Mutations in a minibinder against putrescine-binding periplasmic protein

The binder covered a patch of helices and adjoining loops on the putrescine-binding periplasmic protein of Pseudomonadota, a surface that mixed nonpolar, polar and charged residues.

Target sequence: MKRQTGLLAIVTGSLFAGPIAATAEELSIYNWADYFGETTVSDYEAETGTDVTLDYFDSNEVLETKLLTGASGYDVVFPAASNAQREFQAGALHPIDPSRLSNYGNLNPDILTSLDAIPGGRELGVPYTWGTIGLAYNVAMIEERLGTDTITSWDVLFDPEIAGKLADCGIAVLDSPIEMVSVALNYLGADPYSNDREDLDKVRDLYTAVSPSIRYFHNQKASTDLPSGDVCLSVMYSGDAGIAQARAMEAESGVDILYSIPTEGTLMWIDLMAIPVDAKRVDDAYRFLDYMLRPEVIADVSNYVYFANANKAADAFVDEAILTDPGIYPDEATLGRLFPDLSVGAKTLRNRNRLWTSVKSGT

Starting binder, 70 residues: MKTLTPKEALALLEFMQDKYGEEMDDDGNFKDTTFEVDGRTFNFSADTVREIIKAIKENKLYEFVKKEIA

Predicted structure:
């Protein structure tokens, strides 16, 4: 027995609204693997009815190559700010208009000030996460060899006498020539952006002197090898150290992993949400960016990936253990010793790559 | 005159940095310049080179990507 026309009219109204909402939006996103919260995208789809296609890249170079075609196929991408600077100059990015983002005021003013070190930096993209590179370590293995459970200096990598005490357990270093040369320059008291031959020669000599203690160069392996004890010290991105500690806890091994921002200072990086120049869904892209600017939404990301987000209002929702970790959320004095990760010129890039090849070969 | 692609614009940025140094000093005497990329040839007058260098220093090279250059 069928329902009356009154119920049918209500159902028809709902069906009409539903199909219109379902046809409104599609969105293509290109991000790093494991760089959203567990439900970040699915919650957005449920709220808006948007059909999100999510693809992954594994380096800024892969993303940049795609963007430079002018036909990336994406509406939202996640470049490092230093790469975005080059891509924006090349006309591969849509200039961000902050007035289209109702939640823009949630952003941390200190992070926006750091982004302003890049000319036109706020037009490149919206700050997503930020952090450092520093020293992650297996606490017990370091205490056994160095007599302390606390690392405060780059000396454990760059002083051959100290690094030599770690040769049997091994040191991992990032395979990131721009960043690792800048860290070494800063340690030497030089300009972290120097292309001076004498400065670069000193950096090569510094790494050569400690090469017997370096087990390998890799950007990701230490997240597994540090908790397993296959290495005892690694240069790491700040969030990857948190993942390494979480893996140690999950294994119930009794292994403790800590991350130190050394007192000599280090680089600070910012990852952005950006809109490619070929984006087909610019309005939908801005809606997604504004969704990611909600304090509770971006806090879920930080709680999952262990990277500091760029949203000041998000502090209320970030897990206390993360928010109070000075390796993830450093104090003001430590922030003052950070130098921004900037785009270097083509000549500087070639010289650093040549140096790094020499370092990795042991010559 | 055709517009630059993003890839060609990045190559142009790198070319100008190599030719005029990474700081791109304002006091340089700019000259007529030939730029080649991916089989395309661009012949810039000294005045056009000055405009390109200014755009690079202002982080606005993308304006040359969007603009038809006569």

All structures and binding outcomes here were predicted computationally, not measured. Each round mutated the template, meaning the best design up to that point.

Round 1. K7N+A9Q+N59P changed two residues in binder helix 1 and one in a loop. Lys7 had shared a backbone hydrogen bond with target Leu68, Ala9 had rested on target Ala90, and Asn59 had hydrogen-bonded to target Gln89 and the Pro119 backbone. With these mutations, the binder was predicted to bind far less avidly, and they were dropped. No reliable pose emerged. Proline lacks asparagine's hydrogen-bonding amide, a possible cause, though the three effects could not be separated.

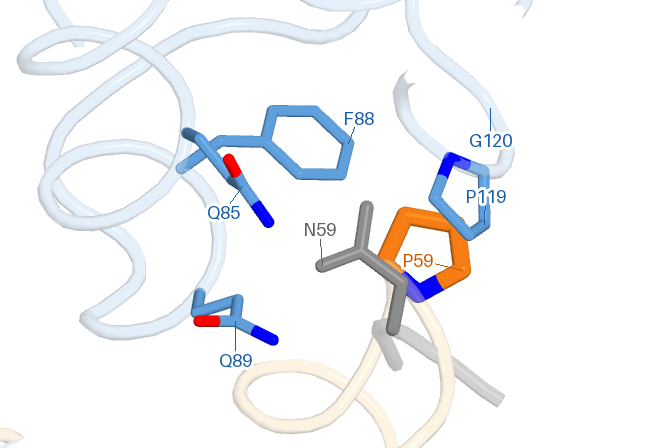
N59P near target Gln89 and Pro119, with the old side chain gray, the new one orange and target residues blue. In every panel, a dashed line is a polar contact in that particular model; the text goes by what most predictions agree on, which may be fewer bonds.

Round 2. L61F replaced a helix 3 leucine that had leaned against target Gln89. Predicted binding by the variant trailed that of the template, so leucine stayed. The binder could not be placed with confidence. A larger, rigid ring perhaps suited this spot less well than a branched aliphatic chain.

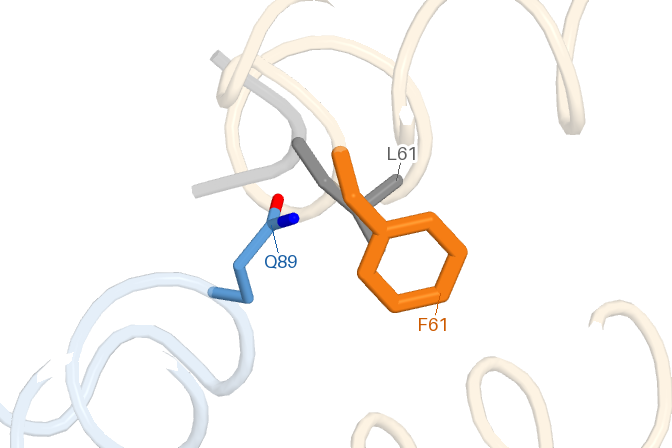
L61F beside target Gln89.

Round 3. E14P+Q17F+D18S altered helix 1, where Glu14 had touched target Ala346, Gln17 had grazed target Gly345 and Ala346, and Asp18 had formed a salt bridge with target Arg350. The set rendered the binder far less potent in the prediction and was discarded. Its contacts were uncertain. Proline, which cannot donate a backbone hydrogen bond, may have disrupted the helix.

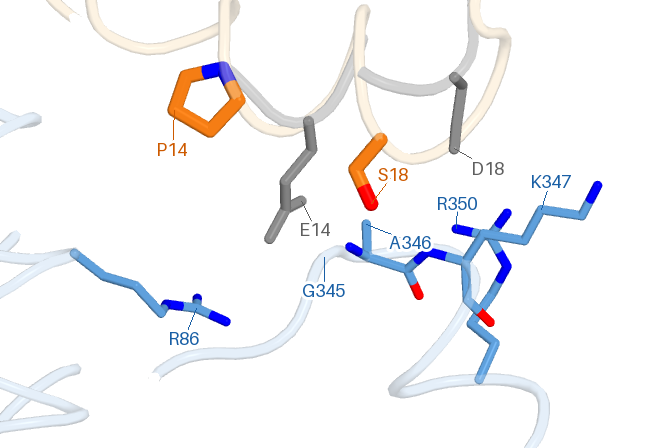
D18S and E14P, overlaid on the template's pose, near target Arg86, Ala346 and Arg350.

Round 4. Q17E+D18E+D38G changed the lightly engaged Gln17, the Asp18 paired with target Arg350, and a loop aspartate with no lasting target contact. In the model, this appeared to leave the binder better at binding, and the variant became the template. Glu17 formed a salt bridge with target Arg86, lay against target Gly345 and hydrogen-bonded to the backbone of target Ala346. Glu18 kept the existing salt bridge, and Gly38 had no steady partner. The new carboxylate beside a positively charged arginine was the likeliest source of the gain, although Q17E was never tested alone.

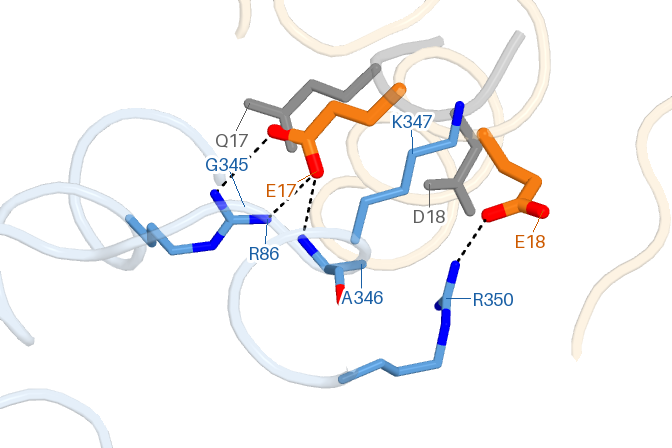
Q17E and D18E with target Arg86, Gly345, Ala346 and Arg350.

Round 5. I69F exchanged a helix 3 isoleucine that had made no persistent contact with the target. With it in place, the target was predicted to be engaged better than by the template, and the mutation was carried forward. Phe69 made no persistent contact either, so the interface did not explain the gain.

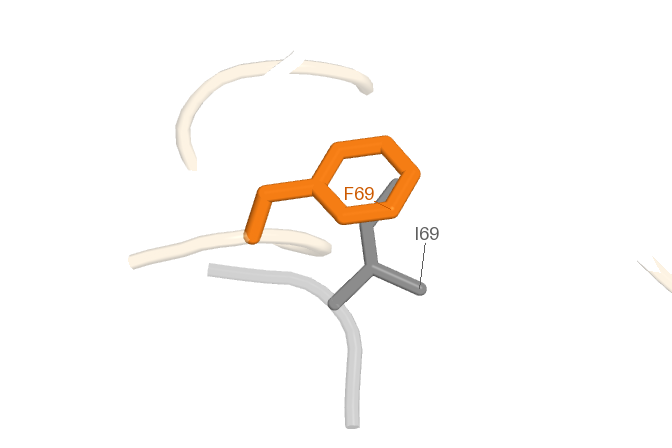
I69F, with no target residue near enough to be drawn.

Round 6. E14L replaced Glu14, which in the current template formed a salt bridge with target Arg86. With leucine there, the binder was expected to bind far less avidly, and glutamate was retained. Leu14 only brushed target Ala346, and binder Glu17 also lost its bridge to the arginine. Leaving target Arg86 without either acidic partner probably accounted for the decline.

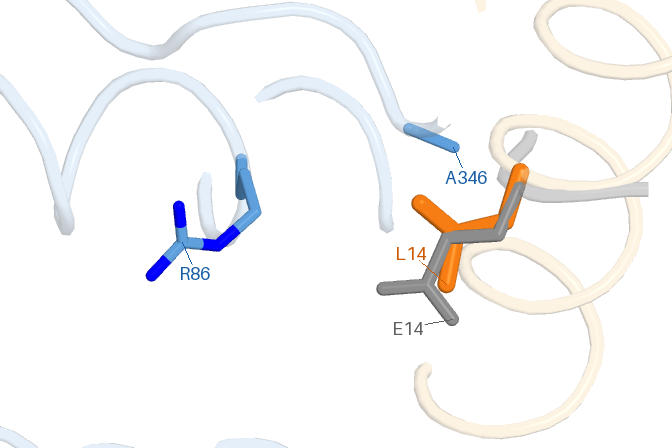
E14L near target Arg86 and Ala346.

Round 7. E18L+I56V+K60D replaced the partner of target Arg350, along with Ile56 in helix 2 and Lys60 in helix 3, both of which had skimmed target Gln89. Computed binding fell far behind that of the template, which was kept. Without a dependable pose, the loss could not be traced to any one mutation.

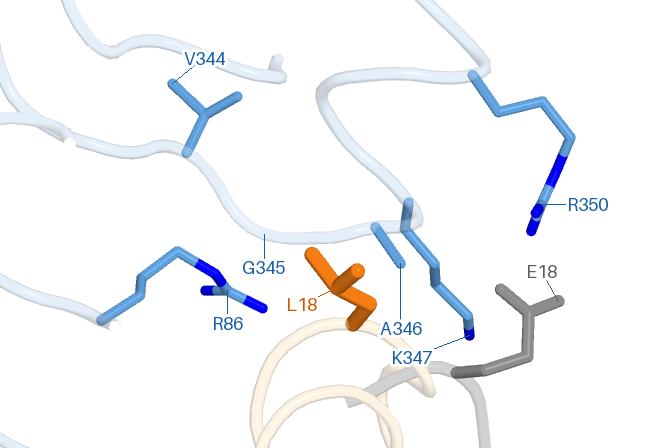
E18L, superimposed on the template's pose, near target Ala346, Lys347 and Arg350.

Round 8. L10K+E18D+L61P changed Leu10, which had nestled against target Leu68 and Arg86, as well as the residues facing target Arg350 and Gln89. The combination was predicted to render the binder far less potent and was rejected. No clear binding geometry was found. Lysine may have put a positive charge too near target Arg86, and proline may have distorted helix 3.

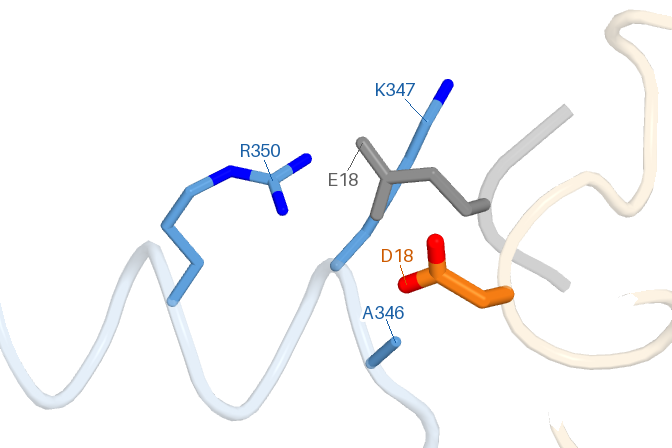
E18D, laid onto the template's pose, near target Lys347 and Arg350.

Round 9. L10F+E18W+L61N altered the same positions: Leu10 on target Leu68 and Arg86, Glu18 on target Arg350, and Leu61 on target Gln89. In the model, the binder appeared far worse at binding, and the template stood. The new contacts could not be assigned. Two bulky rings on helix 1 were a plausible cause, as was trading a nonpolar leucine for a polar amide.

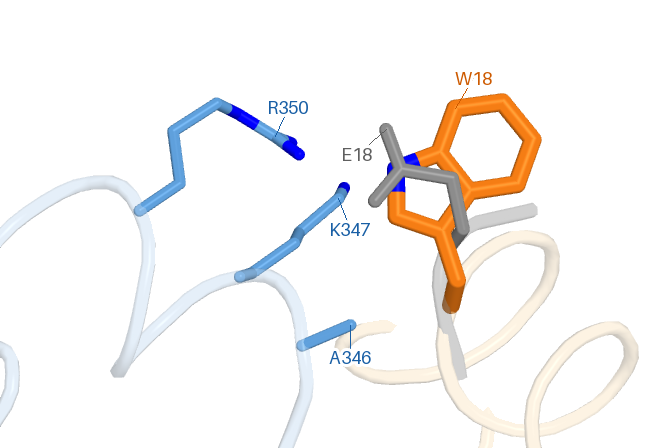
E18W, overlaid on the template's pose, beside target Ala346, Lys347 and Arg350.

Round 10. L13W+E14D+E17V changed three helix 1 residues around target Arg86. Leu13 had lain against it and target Gln89, while both glutamates had formed salt bridges to it. With these mutations in place, modelled engagement was far worse than with the template, and none was kept. The pose was unresolved. Valine removed a charge, aspartate shortened the reach of another and tryptophan added bulk, any of which could have spoiled the fit around the arginine.

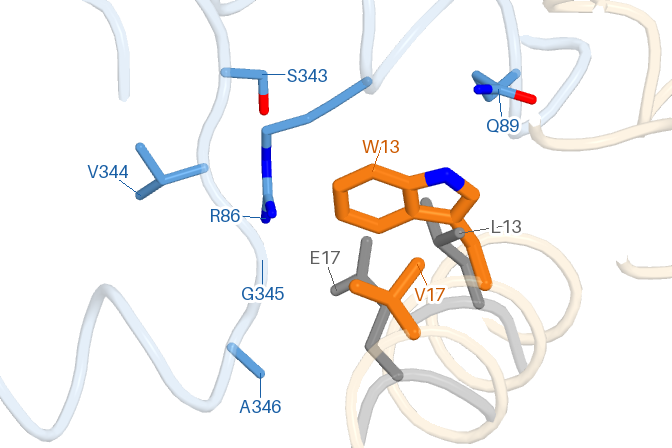
L13W and E17V near target Arg86, Gln89, Gly345 and Ala346.

Round 11. A9M+E14Q replaced the alanine resting on target Ala90 and one of the glutamates paired with target Arg86. With this pair, the binder was predicted to bind far less avidly, so the template was unchanged. No trustworthy pose was obtained. Methionine may have been too long for a close contact, or the neutral glutamine may have weakened attraction to the arginine.

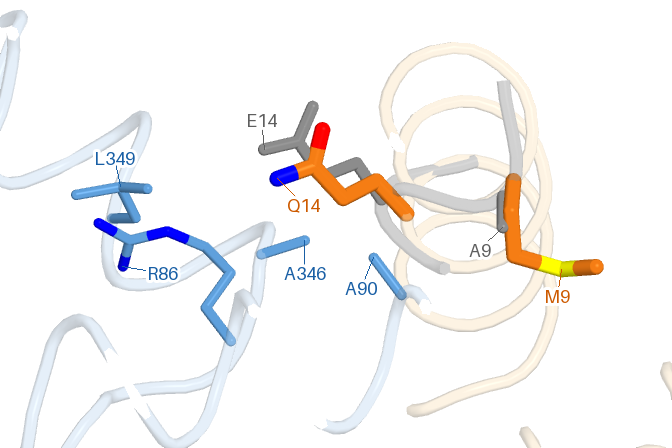
E14Q and A9M with target Arg86, Ala90 and Ala346.

Round 12. P6E+E14R+E17P changed both acidic partners of target Arg86, together with Pro6, which had sat against target Leu68, Gly70, Ala90, Gly91 and Ala92. Predicted binding lagged far behind that of the template, and the variant was set aside. Its placement was uncertain, but each mutation had a possible cost: charge on a largely nonpolar patch, arginine facing arginine, and proline within a helix.

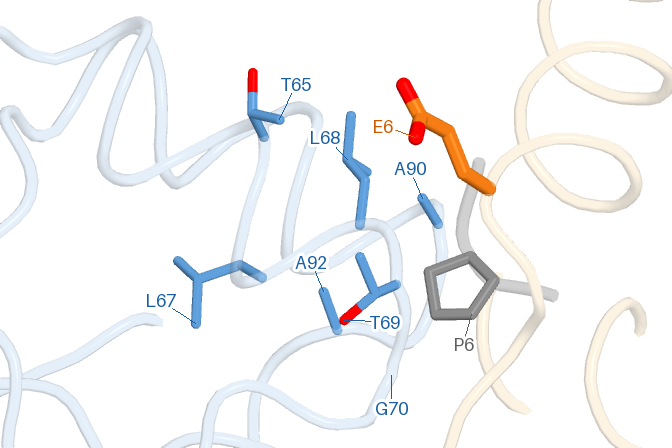
P6E, superimposed on the template's pose, near target Leu68, Gly70, Ala90 and Ala92.

Round 13. E14T+E18P+Y62F replaced glutamates paired with target Arg86 and Arg350, plus Tyr62 in helix 3. The tyrosine had covered target Phe88, Gln89, Gly91 and Pro95 and shared a backbone hydrogen bond with that glutamine. The mutations were computed to render the binder far less potent and were not retained. No convincing pose resulted. Another proline in helix 1 or the lost acid at position 14 could have sufficed, so the value of the tyrosine hydroxyl remained unknown.

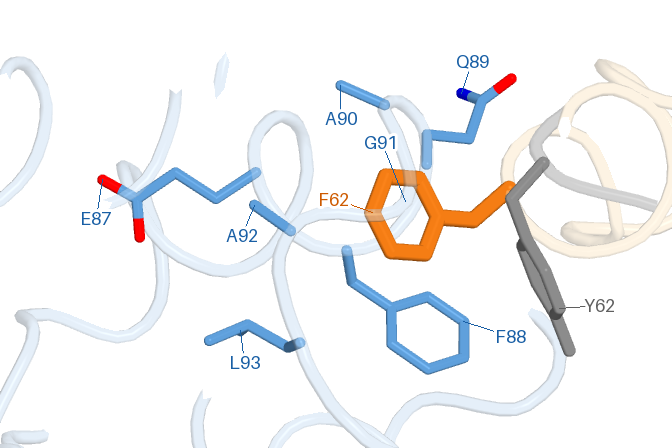
Y62F, laid onto the template's pose, near target Phe88, Gln89 and Gly91.

Round 14. A9T+L10M changed neighbors in helix 1, Ala9 on target Ala90 and Leu10 on target Leu68 and Arg86. In the model, the pair appeared to leave the binder better at binding, and both entered the template. Thr9 stayed on target Ala90, while Met10 kept the leucine's contacts and also reached that alanine. The flexible, unbranched methionine may have filled the space more fully, though threonine could have contributed. Binder Glu14 lost its salt bridge with target Arg86, suggesting that this bridge was dispensable while binder Glu17 held its own.

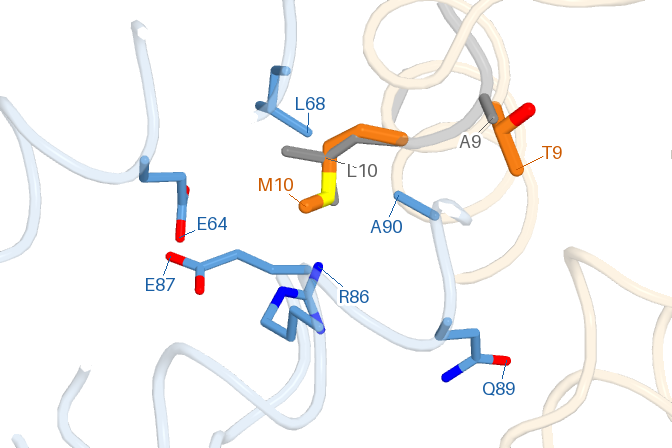
L10M and A9T with target Leu68, Arg86 and Ala90.

Round 15. E18Q put a neutral amide in place of the carboxylate paired with target Arg350. With it in place, the target was predicted to be engaged about as well as by the template, which kept Glu18. Gln18 made only glancing contact with the arginine. The salt bridge therefore seemed to add little, and its loss was probably not the main problem in earlier combinations involving this position.

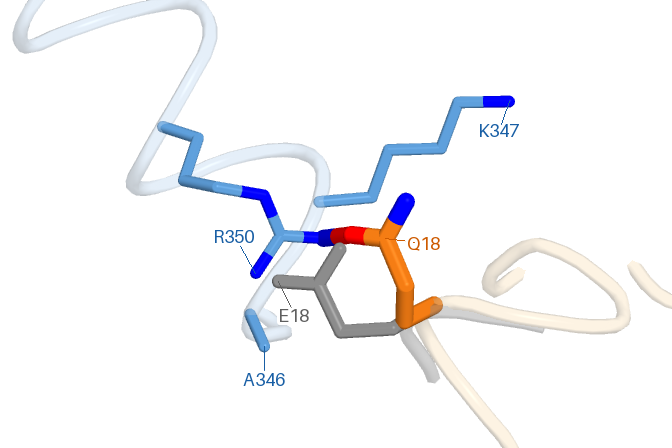
E18Q near target Ala346, Lys347 and Arg350.

Round 16. L13Y+E58V+N59Q altered Leu13, which had touched target Arg86 and Gln89, Glu58 in helix 2, which had grazed target Pro119, and Asn59, which had hydrogen-bonded to target Gln89. With these changes, the binder was expected to bind far less avidly, and they were dropped. The complex could not be modelled reliably. Larger side chains at positions 13 and 59 may have crowded the target glutamine.

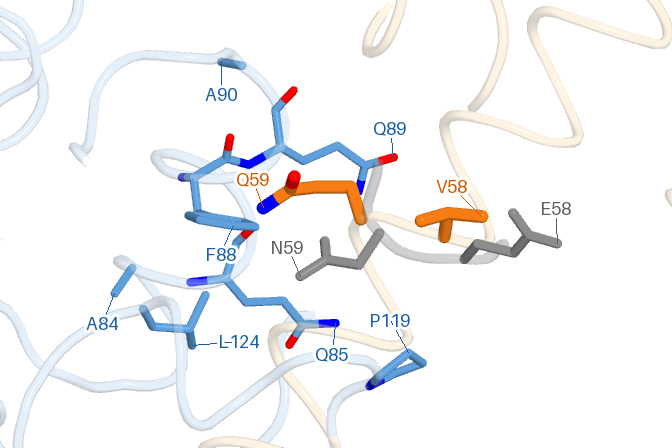
N59Q and E58V, overlaid on the template's pose, near target Gln85, Gln89 and Pro119.

Round 17. P6I+E58K+L61F replaced the proline on target Leu68, Gly70, Gly91 and Ala92, the glutamate near target Pro119 and the leucine on target Gln89. Predicted binding trailed that of the template by a wide margin, and the template stayed. Ile6 lost target Gly70 but gained Ala90, Lys58 still only brushed target Pro119, and Phe61 lay on target Gln89 and hydrogen-bonded to it through the binder backbone. Elsewhere, binder Leu13 lost its contacts and binder Glu22 lost a hydrogen bond to target Thr348. Binder Glu14 regained its salt bridge, and binder Ile56 gained a backbone hydrogen bond to target Gln89. The binder may have shifted, with the added polar contacts failing to repay the lost packing.

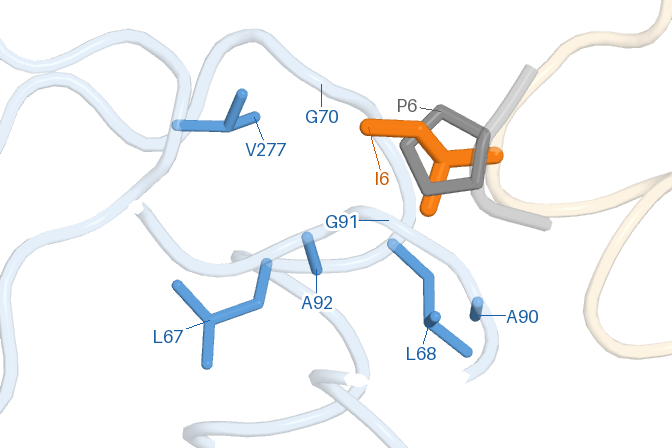
P6I among target Leu68, Gly70, Ala90, Gly91 and Ala92.

The best design overall came from round 14 and carried A9T+L10M+Q17E+D18E+D38G+I69F. It was predicted to bind far better than the starting design, and its interface was modelled with confidence.

Final sequence: MKTLTPKETMALLEFMEEKYGEEMDDDGNFKDTTFEVGGRTFNFSADTVREIIKAIKENKLYEFVKKEFA

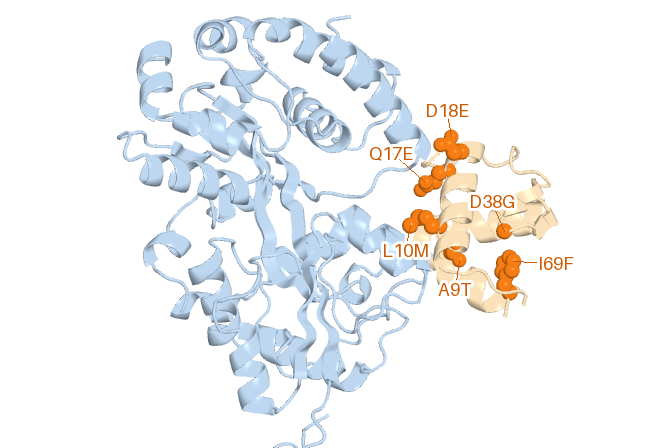
The final complex, with the target pale blue, the binder pale orange and side chains that differ from the start as orange spheres.

The predictions favored a binder that met target Arg86 with both acidic and nonpolar side chains. Glu17 supplied the salt bridge and reached the backbone of target Ala346, while Met10 and Leu13 provided the packing. Glu14 was best retained even though its own bridge came and went, since every variant that replaced it fared far worse. Position 18, facing target Arg350, accepted glutamate or glutamine, and Phe69 was preferred despite having no steady contact.

Around target Leu68 and Ala90, the favored design used compact Pro6 and Thr9, flexible Met10 and the backbone of Lys7. Binder Asn59, Leu61 and Tyr62 surrounded target Gln89, and binder Glu22 hydrogen-bonded to target Thr348. Single mutations argued against leucine at position 14 and phenylalanine at 61. Less certainly, because they came in combinations, the predictions disfavored new prolines at the interface, positive charges facing target Arg86, and aromatic rings at positions 10 and 13.